# A nanobody against a Burkholderiales DUF1272 protein

The binder covers a short helix and several neighbouring loops on its target, a DUF1272 domain-containing protein from Burkholderiales. This surface mixes hydrophobic patches with charged side chains and exposed backbone. All structures and binding outcomes here are computed predictions, with no measurements behind them.

Target: MQLSPERNAMLELRPSCEHCAKPLPPHAADARICSYECTFCAACAEQLLQDVCPNCGGGFVPRPIRPARDWKNGNYLGNDPARTEPKYRPVDLAAHAGLVARLRNVPPQER

Starting nanobody (VHH): DVQLVESGGGLVQPGGSLRLSCAASESISSFELVAWYRQGPGEQRELVAVIYRYAGTQYADSVKGRFTISRDNAKNMVYLLMSNLRPEDTAVYYCNRNARGPWGQGTQVTVSS

Folding the sequences together gives this model.
């Protein structure tokens, strides 16, 4: 008997900015992720978080696009949809400022 | 290049109220956020309040319940209404969209002790 597929180790497409709740559908050009997949809009990541992830201290990169059509091998949103449940965890920006100050002069690759 | 200009500062007694204004050089309806920061004498600049396009408002713990940030898209203005002011609220106040700057001249608020 075949069990339901398990979705381990696949990039989780979160539906909104974890700080400000801005919608970030899979095609959004302004979604940013850290290495632990914390997801923020570009405005929050750059303007408030100052390119420092509040959960790990690492940097952010643009979130890759998962295709809307099956261009190859069934690897698309039709088979592997985005998450629908928002993860809303507003950052404590006062506490985050301390982390930013510690890392301000440390390039992301040296952190 | 959007300019944000602060105004409305002044001298006020403890317990008093003051409304700061942040005038934008272009439409604010598309801004993802606007924030007020302050810097007291000999202190580092700190976040006071943020108004978001999508998530409402956020306040520093030290000002919650006393300060209210708001926006008026028709006038391209963001406001900070400060009530029940205390001497520790004395600072230069700045509005900005980016925590890294650049910073304007700010507006001085002085609460007499």
């Amino acid at each position: 008997m075949q069990l339901s597929p398990e979705r381990n180790a696949m990039l989780e497409l979160r539906p909104s900015c974890e700080h400000c709740a801005k919608p970030l559908p899979p095609h959004a050009a302004d979604a940013r992720i850290c290495s632990y997949e914390c997801t923020f809009c570009a405005a929050c990541a750059e303007q408030l978080l100052q390119d420092v992830c509040p959960n790990c201290g690492g940097g952010f990169v643009p979130r890759p696009i998962r295709p809307a059509r099956d261009w190859k091998n069934g690897n698309y949103l039709g088979n592997d949809p985005a998450r629908t449940e928002p993860k809303y965890r507003p950052v404590d920006l006062a506490a985050h400022a301390g982390l930013v100050a510690r890392l301000r002069n440390v390039p992301p690759q040296e952190r | 290049d959007v300019q944000l200009v602060e105004s409305g500062g002044g001298l006020v007694q403890p317990g008093g109220s003051l409304r700061l204004s942040c005038a934008a050089s272009e439409s604010i309806s598309s801004f993802e956020l606007v924030a007020w920061y302050r810097q007291g004498p000999g202190e580092q600049r700190e976040l006071v309040a943020v108004i978001y396009r999508y998530a409402g408002t956020q306040y520093a713990d030290s000002v919650k319940g006393r300060f209210t940030i708001s926006r008026d898209n028709a006038k391209n203005m963001v406001y900070l209404l400060m009530s029940n002011l205390r001497p520790e609220d004395t600072a230069v106040y700045y509005c900005n969209r980016n925590a890294r700057g650049p910073w304007g001249q700010g507006t001085q608020v002085t609460v007499s002790s």

Numbering is sequential along each chain and follows no antibody scheme. In the starting model, the binder's CDR2 lies against the target loop from His19 to Pro23 and reaches target Val91. CDR1 spans that loop and the target helix bearing Ala43 and Leu48, while CDR3 meets the helix end and target Gln50 and Asp51. Each trial modifies the baseline, the best design so far.

## The three CDRs across the site

Trial 1. Once the binder has phenylalanine in place of Leu33, proline in place of Ala55 and arginine in place of Gln58, it is predicted to bind more loosely. The original residues respectively pack against target Leu48 and hydrogen-bond to the target backbone at Cys20 and Val91. The variant cannot be placed reliably, and no single change can be blamed. The baseline stays.

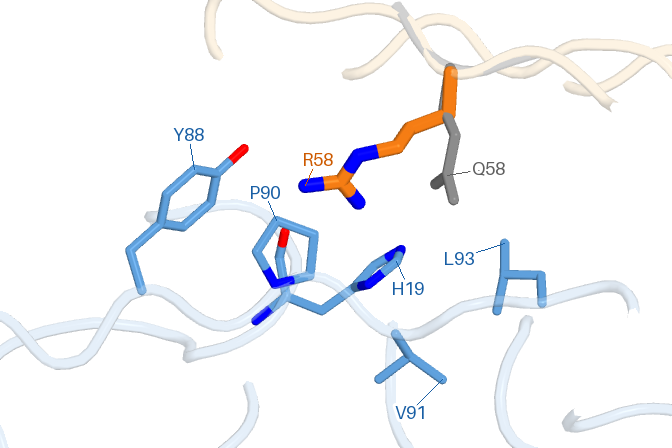
Arginine in place of binder Gln58, overlaid on the earlier pose near target His19, Val91 and Leu93, with the old side chain gray, the new one orange and target residues blue. Here and below, any dashes link polar atoms that lie close in one sampled model; the discussion ignores those that don't recur across predictions.

Trial 2. Changes: isoleucine in place of binder Tyr52, leucine in place of Tyr54 and serine in place of Arg100. Predicted verdict: destabilizing for binding. The tyrosines cover the target's His19 loop, with Tyr52 hydrogen-bonding to the histidine, and the arginine forms a salt bridge with target Asp51. The new pose is uncertain, but these replacements could supply neither that hydrogen bond nor that charge. None is kept.

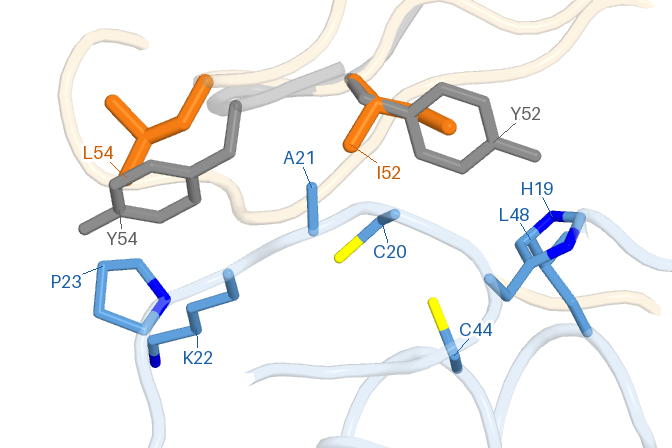
Isoleucine and leucine in place of binder Tyr52 and Tyr54, overlaid on the earlier pose beside target His19 to Pro23.

Trial 3. With methionine in place of Asn98, the binder is expected to engage the target less strongly than the baseline, which stands. The asparagine rests against target Gln47. Methionine is longer and nonpolar, and no dependable model shows where it goes.

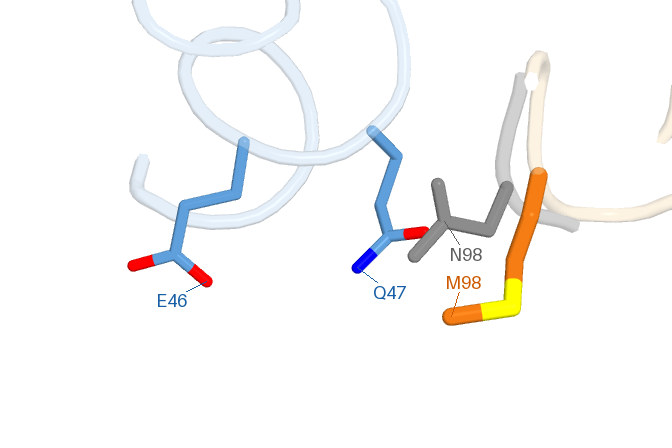
Methionine in place of binder Asn98, beside target Glu46 and Gln47.

Trial 4. Once asparagine stands in place of binder Tyr54, predicted binding loosens. The ring lies against target Lys22 and Pro23, surfaces that a small amide probably covers less well, although the variant's contacts are unresolved. Tyrosine stays.

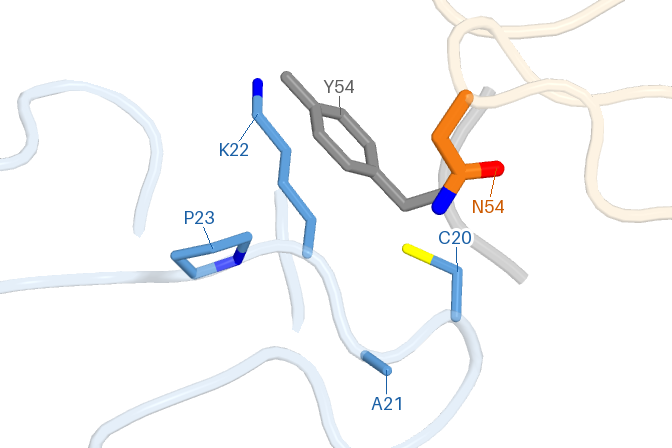
Asparagine in place of binder Tyr54, beside target Cys20 to Pro23.

Trial 5. Changes: threonine in place of binder Leu33, glutamate in place of Tyr54 and tyrosine in place of Arg97. Predicted verdict: destabilizing. The arginine only grazes target Gln47, whereas the leucine and original tyrosine pack against the helix and loop. Making those two polar may cost nonpolar contact, but no clear pose confirms this. The set is dropped.

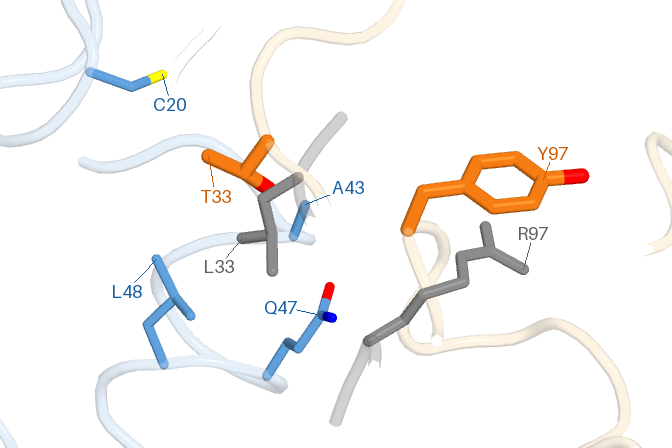
Threonine and tyrosine in place of binder Leu33 and Arg97, near target Ala43, Gln47 and Leu48.

Trial 6. With glutamine in place of Glu32, histidine in place of Asn98 and methionine in place of Arg100, the binder is predicted to engage less strongly than the baseline. The changes remove the charges that pair with target Lys22 and Asp51 and alter the residue against target Gln47. Lost salt bridges are a plausible cause, though the variant's placement is doubtful. The baseline holds.

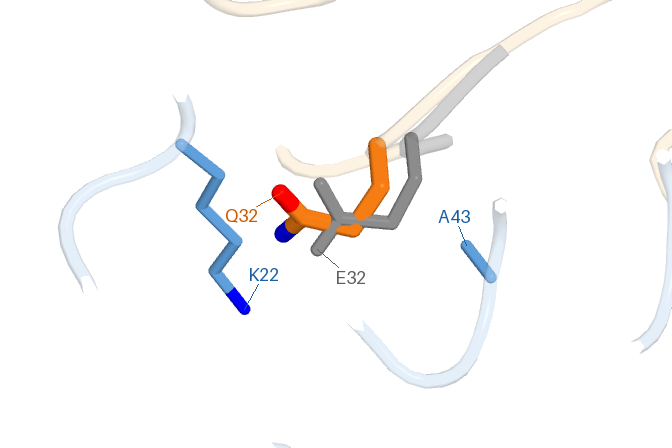
Glutamine in place of binder Glu32, near target Lys22 and Ala43.

## The CDR2 turn and the helix face

Trial 7. Once proline stands in place of Ala55, the binder is predicted to bind more tightly. Alanine packs against target Cys20 and shares a backbone hydrogen bond with it. Proline, which lacks a backbone NH, makes no lasting target contact.

Elsewhere, binder Leu33 gains packing against target Gln47, and binder Gln58 bonds to the backbone of target His19. Binder Glu32, Tyr52 and Asn98 lose their packing against target Lys22, His19 and Gln47, respectively. The benefit may be indirect, through the shape of the CDR2 turn. Pro55 joins the baseline.

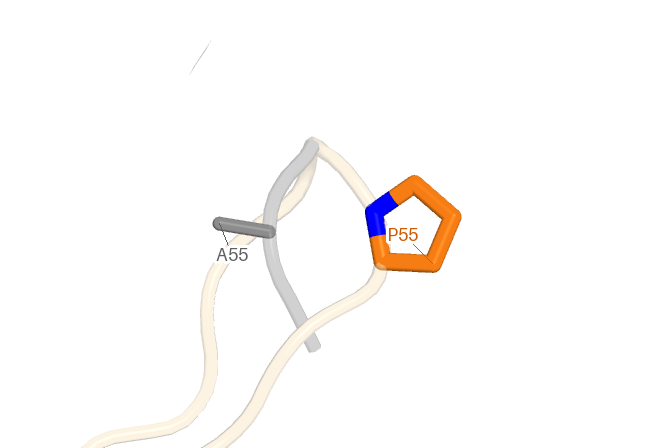
Proline in place of binder Ala55, with the old binder overlaid on the new pose and no target residue near enough to draw.

Trial 8. Changes: phenylalanine in place of binder Leu33, serine in place of Tyr54 and threonine in place of Ala99. Predicted verdict: strongly destabilizing. The leucine sits against target Ala43, Gln47 and Leu48, the tyrosine covers target Lys22 and Pro23, and the alanine shares a backbone hydrogen bond with target Gln47. With every CDR altered and no trustworthy pose, the effects cannot be separated. Nothing carries forward.

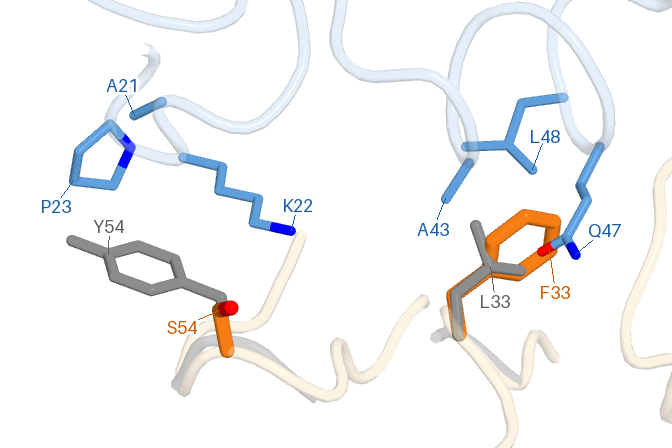
Phenylalanine and serine in place of binder Leu33 and Tyr54, overlaid on the earlier pose near target Lys22, Pro23, Gln47 and Leu48.

Trial 9. With methionine in place of Asn98, now alongside Pro55, the binder is expected to engage far less strongly than the baseline. Here asparagine only brushes target Glu46 and Gln47, and methionine's position is unresolved, so contacts do not explain the large loss. Asparagine stays.

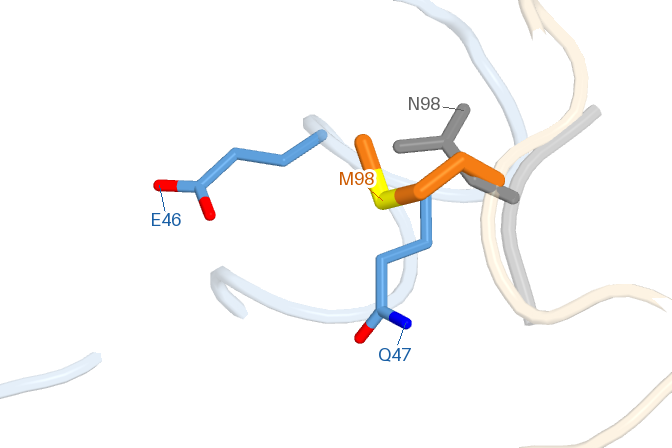
Methionine in place of binder Asn98, near target Glu46 and Gln47.

Trial 10. Once phenylalanine alone stands in place of binder Leu33, predicted binding becomes much looser. Leucine fits against target Ala43, Gln47 and Leu48. The ring is also hydrophobic, but its shape may be hard to accommodate in this particular baseline. No reliable pose emerges, and the change is dropped.

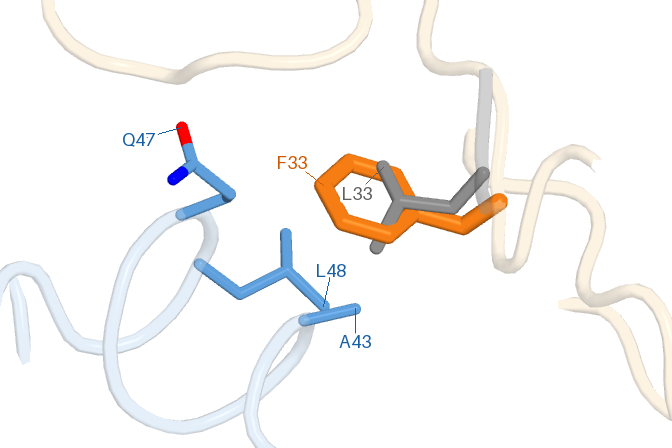
Phenylalanine in place of binder Leu33, facing target Ala43, Gln47 and Leu48.

Trial 11. Change: asparagine in place of binder Tyr54, now alongside Pro55. Predicted verdict: destabilizing. The new contacts are again uncertain, but the repeated loss supports the inference that target Lys22 and Pro23 favor a broad ring to lie against. Tyrosine remains.

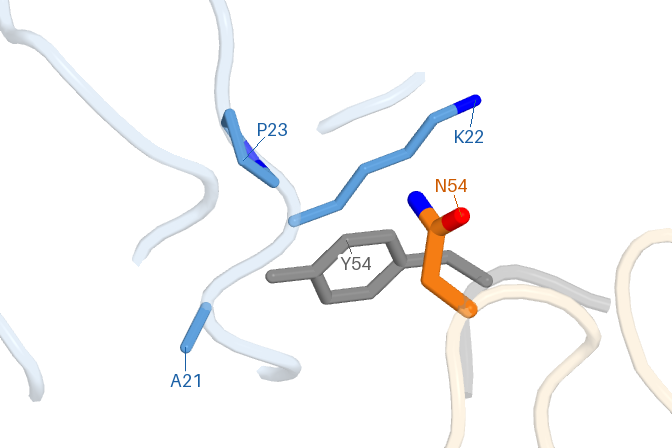
Asparagine in place of binder Tyr54, near target Ala21, Lys22 and Pro23.

## CDR3 at the end of the helix

Trial 12. With tyrosine in place of Arg100, the binder is predicted to engage far less strongly than the baseline. Arginine hydrogen-bonds to the target backbone at Glu46 and Gln50, packs against that glutamine and pairs with target Asp51. Tyrosine cannot be located with confidence, but a neutral ring is unlikely to reproduce this network. Arginine stays.

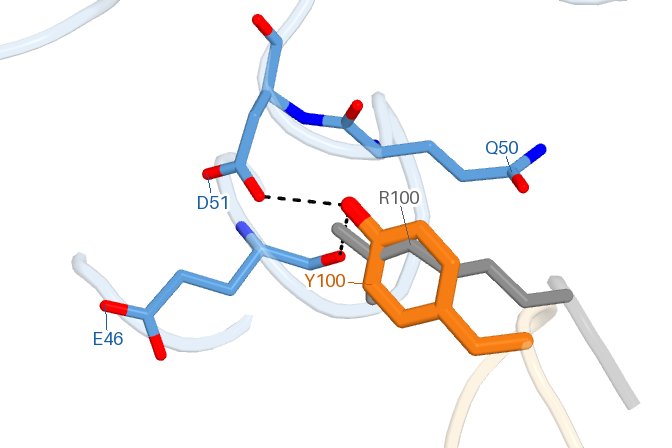
Tyrosine in place of binder Arg100, near target Glu46, Gln50 and Asp51.

Trial 13. Once valine stands in place of Ala99, the binder is expected to bind more tightly. Valine keeps the backbone hydrogen bond to target Gln47 and the contact with target Gln50, and it also reaches target Leu48. This added hydrophobic packing plausibly explains the gain. Binder Asn98 regains its packing against target Gln47, while binder Tyr54 trades target Pro23 for Cys20. Val99 joins Pro55 in the baseline.

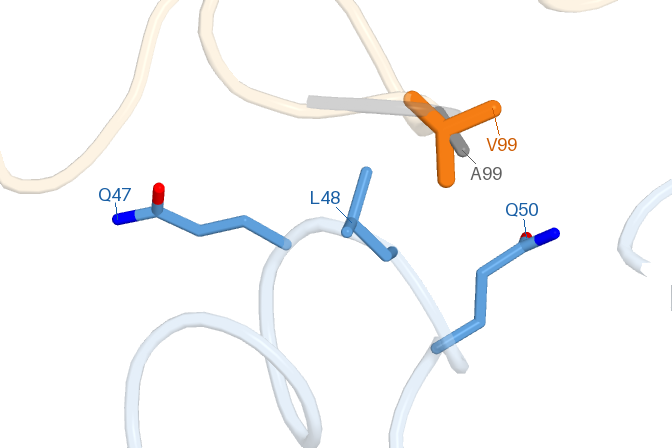
Valine in place of binder Ala99, beside target Gln47, Leu48 and Gln50.

## Around the histidine loop and the helix

Trial 14. Change: serine in place of binder Pro55. Predicted verdict: strongly destabilizing. Proline has no persistent target contact to lose, and the variant has no dependable pose, so contacts offer no explanation. A more flexible turn may be costly in this background. Proline stays.

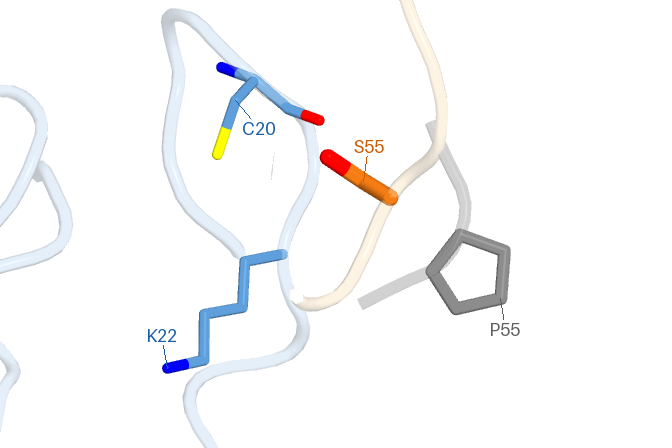
Serine in place of binder Pro55, overlaid on the earlier pose near target Cys20 and Lys22.

Trial 15. With methionine in place of Asn98, now next to Val99, the binder is predicted to engage far less strongly than the baseline. Asparagine lies against target Gln47, and whether methionine does so here is unclear. The neighbouring valine does not rescue the change, which is dropped.

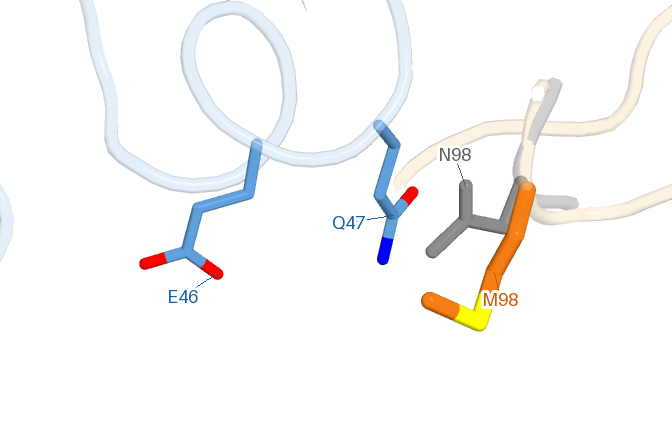
Methionine in place of binder Asn98, alongside target Glu46 and Gln47.

Trial 16. Once arginine stands in place of binder Gln58, predicted binding is much looser. Glutamine hydrogen-bonds to both the backbone and side chain of target His19. A longer, charged residue may not match that geometry, though the model leaves its position open. The baseline stands.

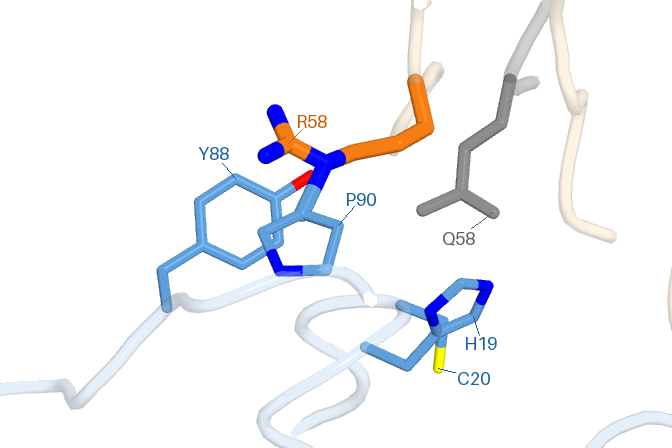
Arginine in place of binder Gln58, near target His19, Cys20, Tyr88 and Pro90.

Trial 17. Change: tyrosine in place of binder Gln58. Predicted verdict: strongly destabilizing. The amide that bonds to target His19 gives way to a rigid ring whose contacts are undetermined. Together with the arginine result, this suggests that the site prefers a moderately sized polar residue. Glutamine stays.

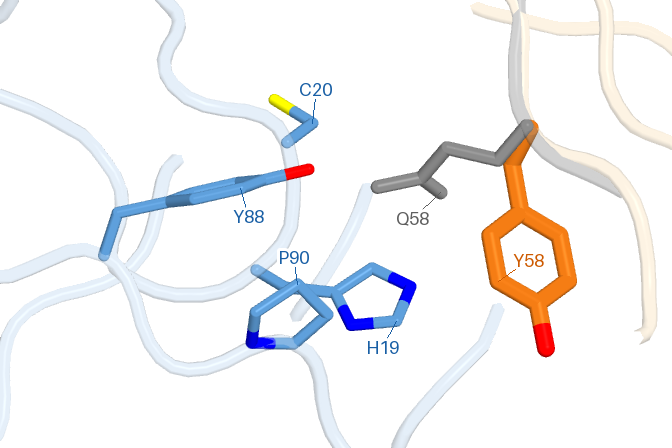
Tyrosine in place of binder Gln58, overlaid on the earlier pose near target His19, Tyr88 and Pro90.

Trial 18. With glutamine in place of Asn98, the binder is expected to engage far less strongly than the baseline. The residue against target Gln47 keeps its amide and grows by a methylene. The variant cannot be placed securely, and contacts leave the loss unexplained. The change is dropped.

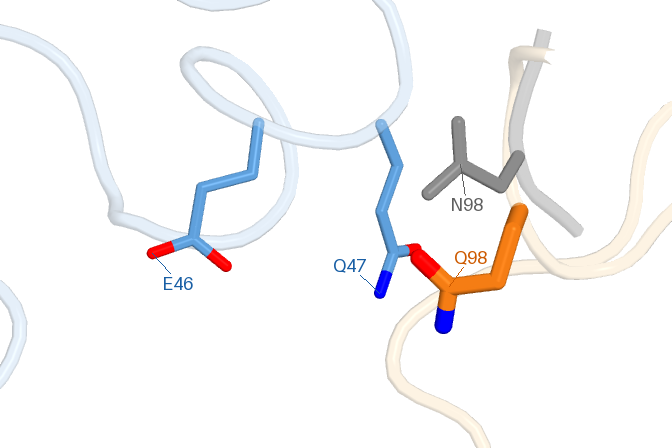
Glutamine in place of binder Asn98, overlaid on the earlier pose near target Glu46 and Gln47.

Trial 19. Once the binder has phenylalanine in place of Leu33, serine in place of Pro55 and methionine in place of Asn98, it is predicted to bind far more tightly. Phenylalanine retains leucine's contacts with target Ala43, Gln47 and Leu48, and methionine retains asparagine's with target Gln47. Unlike proline, serine hydrogen-bonds to the backbone of target Cys20 and rests against target Tyr88.

Binder Glu32 and Tyr52 regain packing against target Lys22 and His19, although the glutamate now sits near the like charge of target Asp30. Binder Tyr54 leaves target Cys20, and binder Gln58 loses its bonds to target His19.

Each change alone gives a large predicted loss: serine and methionine on this same baseline, phenylalanine on the preceding one. The gain therefore belongs to the combination, perhaps because the loops settle together. All three are kept.

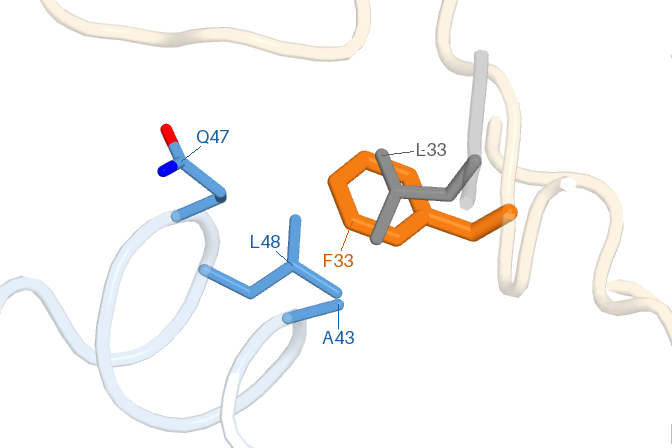
Phenylalanine in place of binder Leu33, beside target Ala43, Gln47 and Leu48.

## The whole interface

The design from trial 19 is the best overall. It differs from the start by Phe33, Ser55, Met98 and Val99, with far better predicted binding and a confidently modelled interface.

Final nanobody: DVQLVESGGGLVQPGGSLRLSCAASESISSFEFVAWYRQGPGEQRELVAVIYRYSGTQYADSVKGRFTISRDNAKNMVYLLMSNLRPEDTAVYYCNRMVRGPWGQGTQVTVSS

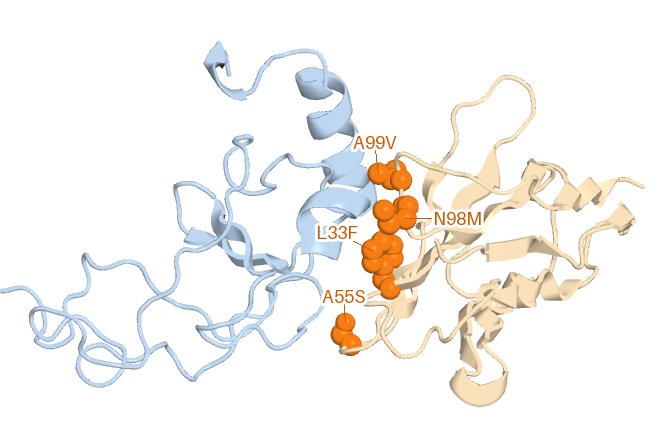
The final complex, with the target pale blue, the binder pale orange and side chains that differ from the start as orange spheres.

Along the target's His19 loop, the predictions favor aromatic cover from binder Tyr52 and Tyr54, though only Tyr54 is tested alone. They also favor complementary charges: binder Arg100 against target Asp51 and, less certainly, binder Glu32 against target Lys22. Binder position 58 suits glutamine, which ends up bonded to the backbone of target Val91 and, like binder framework residue Leu47, packed against target Leu93.

At the helix, the predictions favor hydrophobic side chains, with valine at binder position 99 and leucine or phenylalanine at 33. Binder Phe33, Ser55 and Met98 are favored as a set, and without the full set, Leu33, Pro55 and Asn98 fare best. The predictions argue against splitting that set, removing the ring at binder position 54, neutralizing position 100 or enlarging position 58.